Designing a minibinder against a CdiA toxin domain

The target is the CdiA toxin EC869-like domain-containing protein, from bacteria.

Target sequence: MIDRFENGLATSIKSIDLDAATYQSGSTLTRTLNGYVDKVAGFQGRTWAGVRIRGQDITGRALDLAIPHSGSAAQQAIISQTVKYGASRGVTVNVIPFP

Starting binder: HKLSDEEIERLLKKVAANLRKEAKKAKSKKEAKTIMMFKDALEHDFEMYVNGEGGYDYEFFLSMVEDFIKAAKEYPEVRKHLQDFLDLLQ

Backbone model:
């Protein structure tokens, strides 16, 4: 789901708790993060409360990952791979440390 | 590419077995989990490649293995197993 649309940039924001049991699986973490990328990559617009966003209005796509703390070496590698995967799908992945 | 997907899968299973052995030798539960996560992620990336999912072509898969090698700098035995695997694929 798109959380922000500004100047043609569609942004999804996801918070990831790397201590969660489900993210102690490398395959689960990878699948989850790539899934977020895929949803942003496939966003073609919607109408919400009278405001229409059309596919042609989208000039950029971003995924902001809010990560509360650094994870294990493997988790950090998987997050870096998600950035690479995002770029291959036309999605800029921004990794944001937890405030 | 020189090796069939089946040949690569056999090599991957050997790497996975070696990583499992390294996890059993790990100094802490945290290190063992980290090693197992490298194994799980490698296996998943290969699955994406062989199934043709998400734009995972052969070169993309190799670049992921290279990234795992870099990320495992504090895990020299993991790095060695991954590097040996990568060398056989090239």
């Amino acid at each position: 789901m798109i959380d922000r649309f500004e100047n043609g940039l569609a942004t999804s924001i996801k918070s990831i708790d790397l201590d969660a049991a489900t993210y102690q699986s490398g395959s689960t973490l990878t699948r989850t993060l790539n899934g977020y990328v895929d949803k942003v990559a496939g966003f073609q617009g919607r109408t919400w409360a009278g405001v229409r966003i059309r596919g042609q209005d989208i000039t950029g796509r971003a995924l902001d990952l809010a990560i509360p703390h650094s994870g294990s070496a493997a988790q950090q590698a998987i997050i870096s791979q998600t950035v690479k995967y995002g770029a291959s799908r036309g999605v800029t992945v921004n990794v944001i440390p937890f405030p | 590419h020189k090796l069939s997907d089946e040949e690569i899968e056999r090599l991957l299973k050997k790497v996975a077995a070696n990583l499992r052995k390294e996890a059993k030798k790990a100094k802490s539960k945290k290190e063992a989990k980290t090693i197992m996560m490298f194994k799980d992620a490698l296996e998943h990336d290969f699955e994406m490649y062989v199934n043709g999912e998400g734009g995972y072509d052969y070169e993309f898969f190799l670049s992921m293995v290279e990234d795992f090698i870099k990320a495992a700098k504090e895990y020299p035995e993991v790095r060695k197993h991954l590097q040996d695997f990568l060398d056989l694929l090239q």

Every structure and binding effect described here was computed, not measured.

Step 1. The binder's Thr34, in helix 2, only grazed the target's Ser72 and Ala74. The swap Thr34 to Glu gave higher predicted affinity, and the variant became the template, the design on which further swaps were made. Glutamate hydrogen-bonded to Ser72 and the backbone of Ala73 and Ala74, probably thanks to its longer reach.

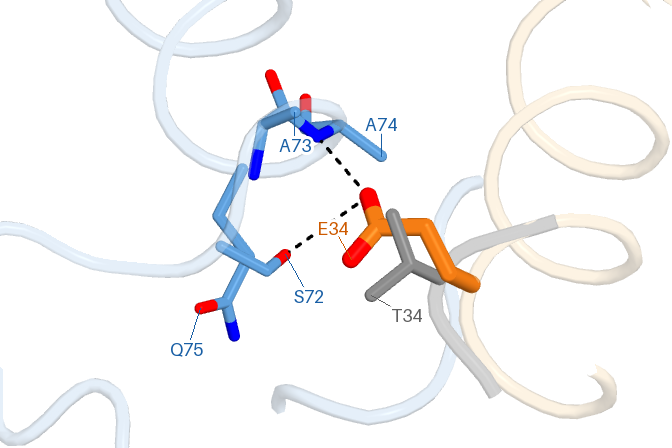
Thr34 to Glu, with the old side chain gray, the new one orange and the target's Ser72, Ala73, Ala74 and Gln75 blue. The close-ups each come from a single predicted structure, whose polar contacts are dashed; the description keeps to bonds found in a majority of the models.

Step 2. The swaps were Gly54 to Tyr in a loop, and Phe60 to Tyr and Asp67 to Trp in helix 3. On the target, Gly54 had brushed Tyr85 and Arg89, Phe60 had rested against Lys84 and Tyr85, and Asp67 had salt-bridged Lys84. Predicted binding was much weaker, so the template stayed. No reliable complex emerged, perhaps because of added bulk or the lost charge pair.

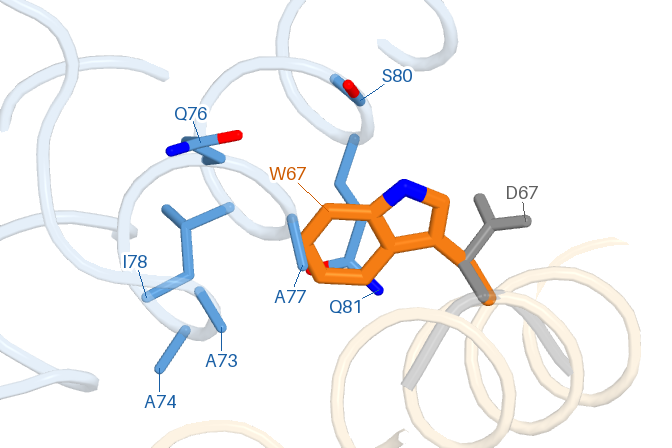
Asp67 to Trp, overlaid on the earlier pose, near the target's Ala77, Ser80 and Gln81.

Step 3. Met64 to Asp changed a helix 3 residue lying against the target's Gln81 and Lys84. The predicted effect was strongly negative, and the swap was dropped. Aspartate gained a salt bridge to Lys84, but the binder's Asp45 lost its hydrogen bond to Gln81. Two acids near that glutamine may have repelled each other.

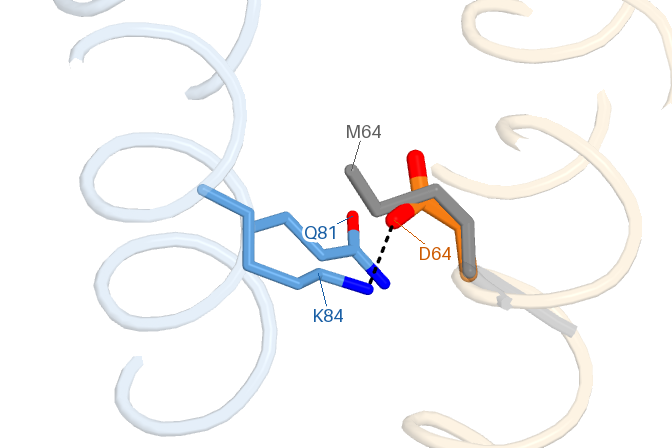
Met64 to Asp, with the target's Gln81 and Lys84.

Step 4. Phe60 to Tyr, Met64 to Lys and Ala71 to Ile altered helix 3 where it met the target's Lys84 and Tyr85, met Gln81 and Lys84, and skimmed Ala73 and Ala77, respectively. The set was discarded with far lower predicted affinity. The model could not place the binder reliably. Lysine facing Lys84 was one suspect, though it was not tested alone.

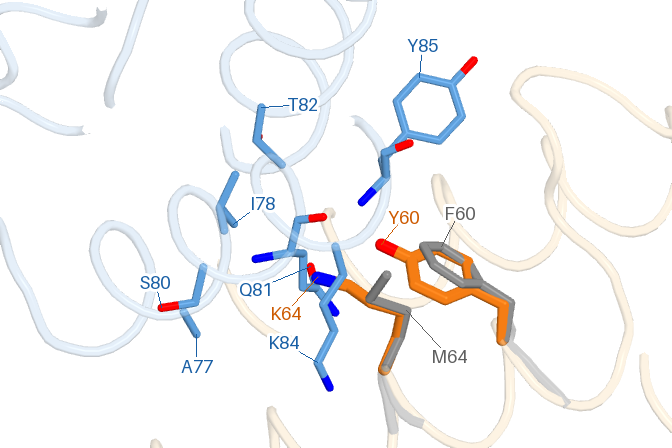
Phe60 to Tyr and Met64 to Lys, overlaid on the earlier pose, near the target's Gln81, Lys84 and Tyr85.

Step 5. Tyr56 to His, Asp67 to Pro and Ala71 to Leu came together. The loop tyrosine had hydrogen-bonded to the target's Asn34 and touched Tyr85, Asp67 had paired with Lys84, and Ala71 had made only glancing contact. Predicted binding was far weaker, leaving the template unchanged. The docking was uncertain, and proline may have both distorted helix 3 and cost a salt bridge.

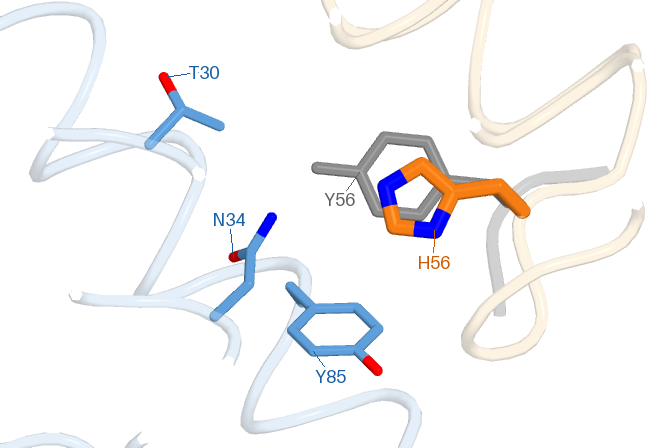
Tyr56 to His, with the target's Thr30, Asn34 and Tyr85.

Step 6. The swaps were Met37 to Asn and His44 to Gln in helix 2, and Phe68 to Met in helix 3. On the target, Met37 had touched Gln24, Gly26, Ala74 and Gln75; His44 had touched Ser27, Thr30 and Arg31; and Phe68 had covered Ala77 and Gln81. With a large negative predicted effect, none was kept. No dependable pose was found, possibly because too much packing surface went at once.

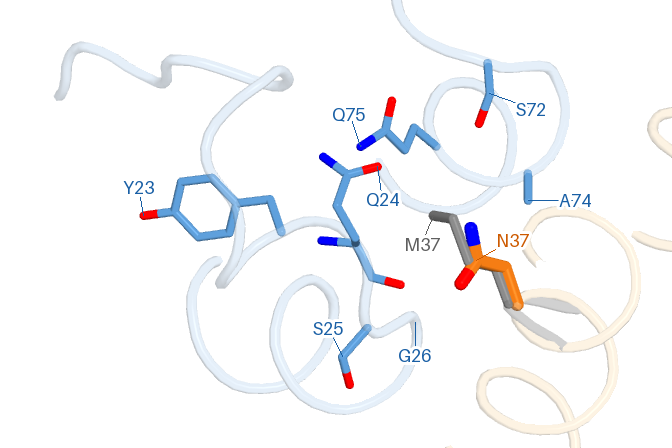
Met37 to Asn, overlaid on the earlier pose, near the target's Gln24, Gly26, Ala74 and Gln75.

Step 7. Met37 to Leu was combined with Asp45 to Ser in helix 2 and Glu53 to Arg in a loop. Met37 had sat between the target's Gln24 and Ala74, Asp45 had hydrogen-bonded to Gln81, and Glu53 had lacked a regular partner. Predicted binding was stronger, and all three entered the template. Leucine nestled against Gln24, Ser25 and Ala74, serine only brushed Gln81, and arginine salt-bridged the target's Asp38. Their contributions could not be separated.

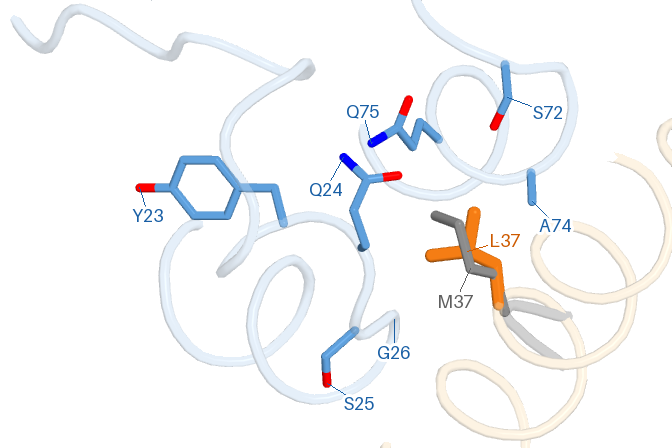
Met37 to Leu, with the target's Gln24, Ser25, Gly26 and Ala74.

Step 8. Phe38 to Lys replaced a helix 2 ring resting on the target's Ala74. Predicted affinity came out much lower, and Phe38 stayed. There was no trustworthy pose, but a charge probably made a poor partner for alanine's methyl group.

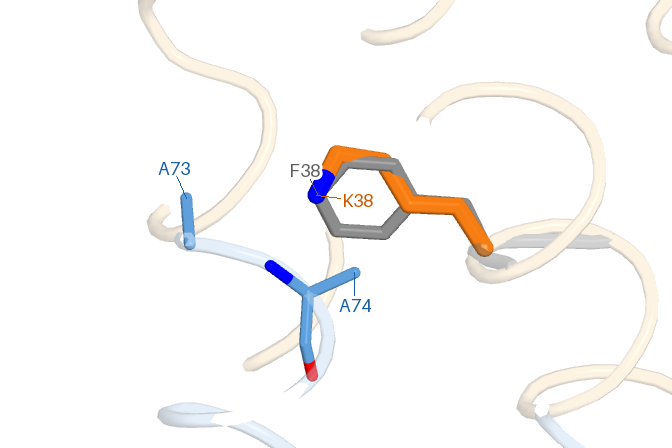
Phe38 to Lys, overlaid on the earlier pose, near the target's Ala73 and Ala74.

Step 9. Ala41, in helix 2, touched the target's Ile78. Ala41 to His had a strongly negative predicted effect and was rejected. Histidine hydrogen-bonded to Thr30 and Gln81, but the binder's Asp40 lost touch with the target's Ser27, and its Met48 with Asn34 and Tyr85. The ring may have wedged the surfaces apart.

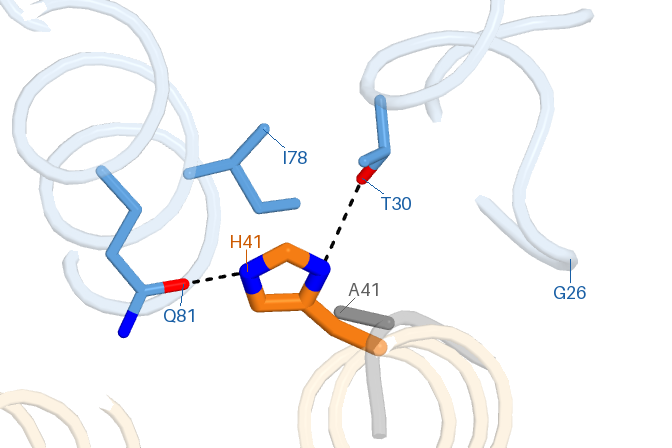
Ala41 to His, with the target's Thr30, Ile78 and Gln81.

Step 10. Phe68 to Met, now alone, replaced the ring over the target's Ala77 and Gln81. Predicted binding was much weaker, so the template stood. Methionine held no lasting contact with the target, suggesting that hydrophobicity without the ring's shape was insufficient.

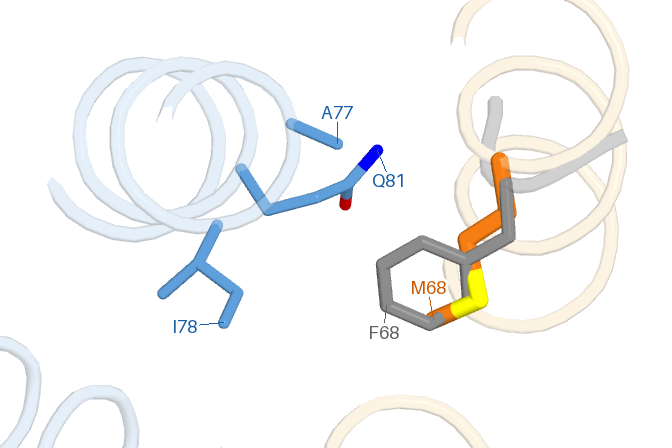
Phe68 to Met, with the target's Ala77, Ile78 and Gln81.

Step 11. Phe68 to Ser put a small polar group at the same site, facing the target's Ala77 and Gln81. Far lower predicted affinity ruled it out. The binder's placement became uncertain, probably because serine left a gap.

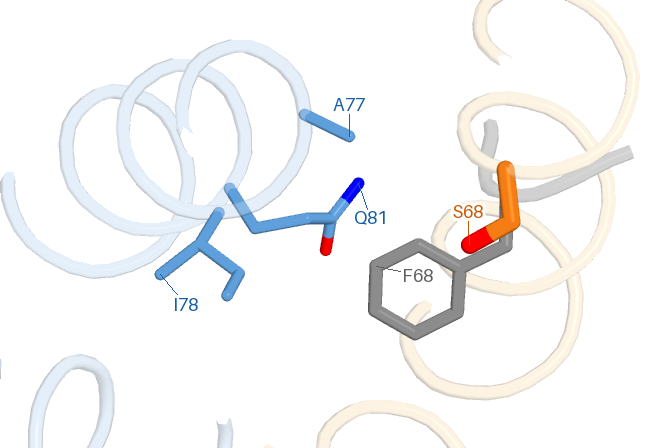
Phe68 to Ser, with the target's Ala77, Ile78 and Gln81.

Step 12. Phe38 to Ser, Met48 to Asn and Phe68 to Tyr were made together. Phe38 had touched the target's Ala74, Met48 in helix 2 had touched Asn34 and Tyr85, and Phe68 had touched Ala77 and Gln81. The predicted effect was heavily negative, and none was retained. No reliable complex formed in the model. Each swap added polarity at a packing site, a plausible shared cause.

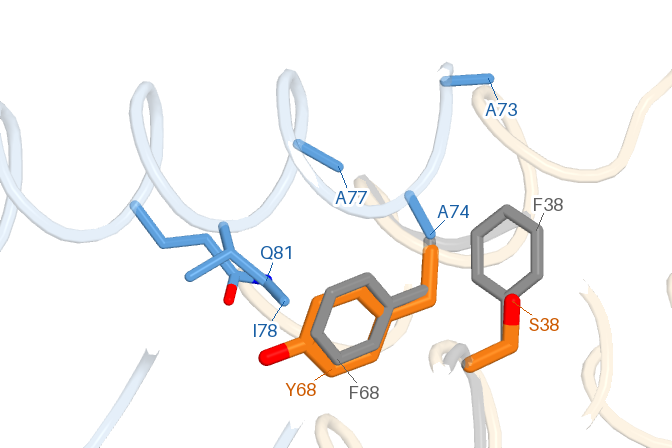
Phe68 to Tyr and Phe38 to Ser, overlaid on the earlier pose, near the target's Ala74, Ala77 and Gln81.

Step 13. Leu37 to Trp enlarged the residue fitted against the target's Gln24, Ser25 and Ala74. Leucine stayed, as predicted binding was far weaker. The variant had no convincing pose, and the indole ring was probably too big.

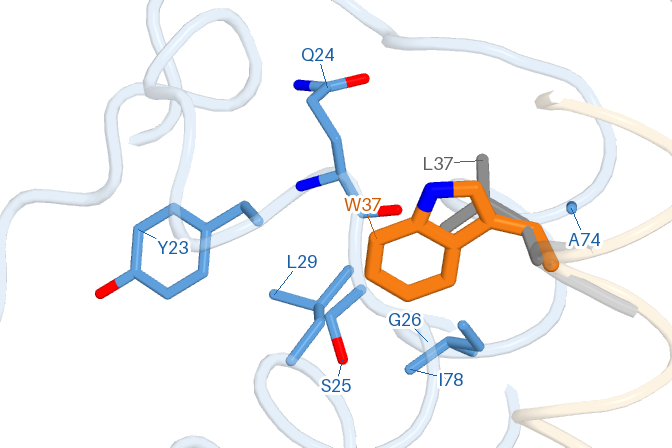
Leu37 to Trp, overlaid on the earlier pose, near the target's Gln24, Ser25, Ala74 and Ile78.

Step 14. Phe60 to Pro removed the ring beside the target's Lys84 and Tyr85. Predicted affinity was much lower, and the swap was discarded. Proline made no persistent target contact and may also have strained helix 3.

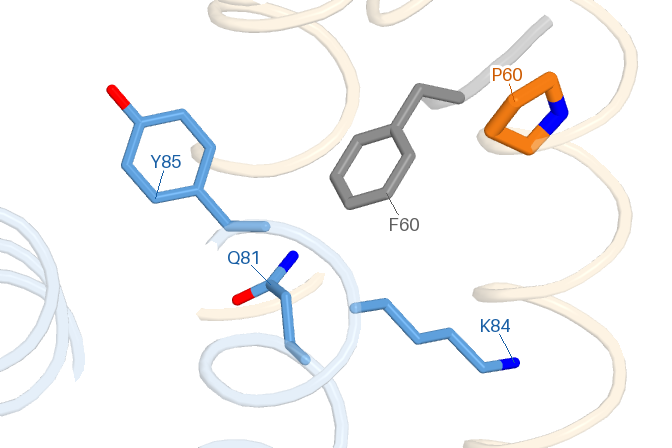
Phe60 to Pro, with the target's Gln81, Lys84 and Tyr85.

Step 15. Glu34 hydrogen-bonded to the target's Ser72 and the backbone of Ala73 and Ala74. Glu34 to Pro had a large negative predicted effect, so glutamate remained. The pose was unresolved, but proline's side chain cannot make those bonds and probably disturbed helix 2.

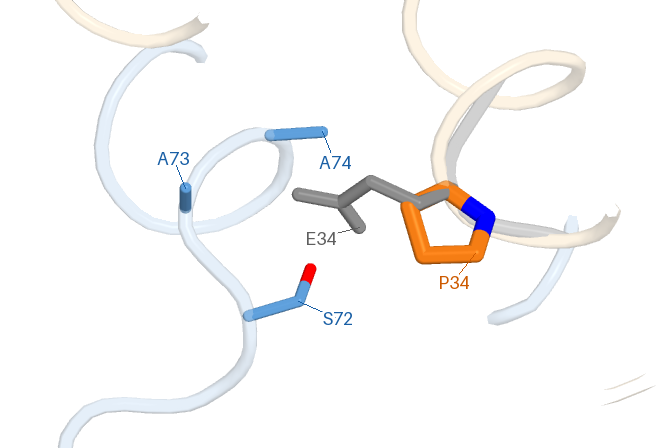
Glu34 to Pro, with the target's Ser72, Ala73 and Ala74.

Step 16. Leu37 to Glu put an acid where leucine met the target's Gln24, Ser25 and Ala74. Much weaker predicted binding left the template as it was. The model found no dependable arrangement, perhaps because the charge would be buried without a partner.

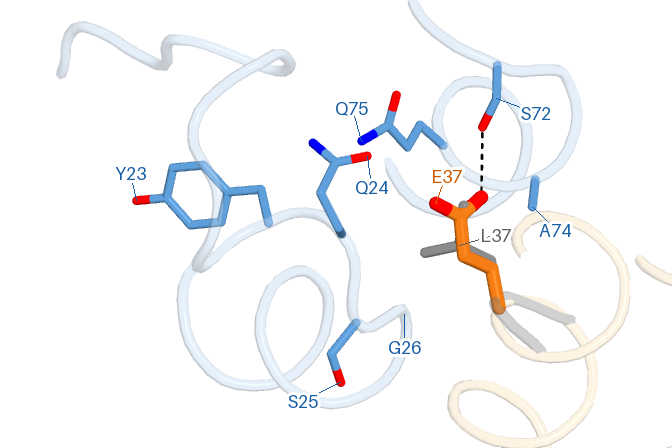
Leu37 to Glu, with the target's Gln24, Ser25 and Ala74.

Step 17. Phe38 to Leu, Met64 to Asp and Glu74 to Ala were combined. Phe38 had touched the target's Ala74 and Met64 its Gln81, while the binder's Glu74, in a loop, had no stable contact. Predicted affinity was higher, making this the template. Leu38 kept the contact with the target's Ala74, Asp64 salt-bridged Lys84, and the new alanine stayed off the interface. The binder's Leu37 also reached Ile78, although Glu34 lost its bond to Ser72. Asp64 may have been tolerated, unlike in step 3, because Asp45 was now serine, but no swap could be credited alone.

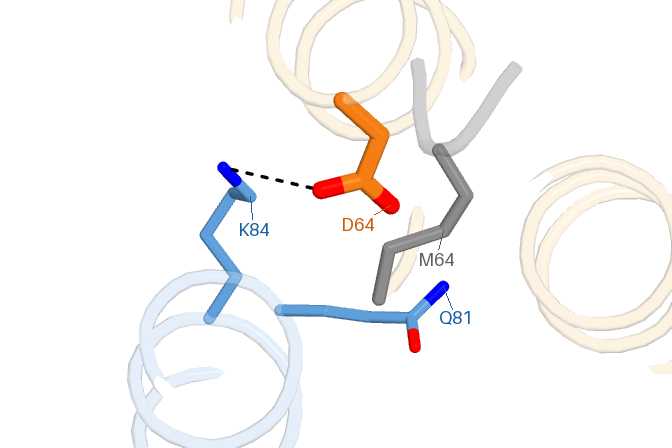
Met64 to Asp, with the target's Gln81 and Lys84.

Step 18. Phe60 to Ile replaced a ring that now touched the target's Lys84. Predicted binding was far weaker, and Phe60 was kept. Isoleucine still met Lys84, but the binder's Tyr56 lost contact with Lys84 and Ser88, and its Met48 with Gln81. The phenylalanine may have helped position those side chains.

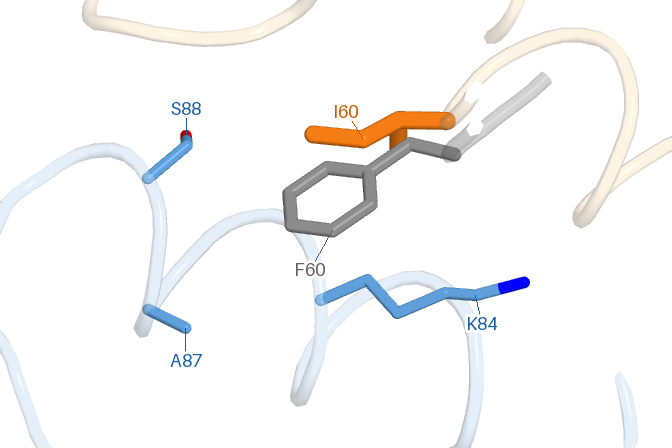
Phe60 to Ile, with the target's Lys84, Ala87 and Ser88.

The best design came from step 17 and carried the swaps from steps 1, 7 and 17. Its interface was confidently modelled, and its predicted binding was far stronger than that of the starting binder.

Final binder: HKLSDEEIERLLKKVAANLRKEAKKAKSKKEAKEIMLLKDALEHSFEMYVNGRGGYDYEFFLSDVEDFIKAAKAYPEVRKHLQDFLDLLQ

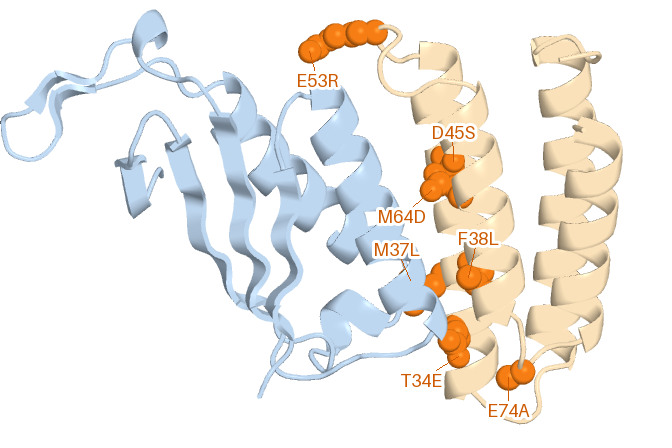
The final complex, with the target pale blue, the binder pale orange and side chains that differ from the start as orange spheres.

The predictions favored a binder whose helices 2 and 3 lay along the target helix running from Ala73 to Arg89. In helix 2, they favored glutamate at 34 to bond with the target's backbone at Ala73 and Ala74, a medium hydrophobic residue at 37 between Gln24 and Ala74, a hydrophobic one at 38, and a small one at 41 against Ile78.

In helix 3, they favored phenylalanine at 60 and 68, against the target's Lys84 and Ala77. Lys84 was also held by the binder's Ser63, Asp64 and Asp67, though Asp64 fared well only with other swaps, including Ser45. The binder's His44, Met48 and Tyr56 contacted the target's Thr30, Asn34 and Tyr85 between them, but were never changed alone. Arg53 ended up near the target's Arg89, a like charge, so its value remained uncertain.

The predictions disfavored proline in these helices, glutamate at 37, lysine at 38, extra bulk at 37 or 41, and loss of either phenylalanine ring. As His41 showed, new hydrogen bonds did not guarantee stronger predicted binding when neighboring contacts were lost.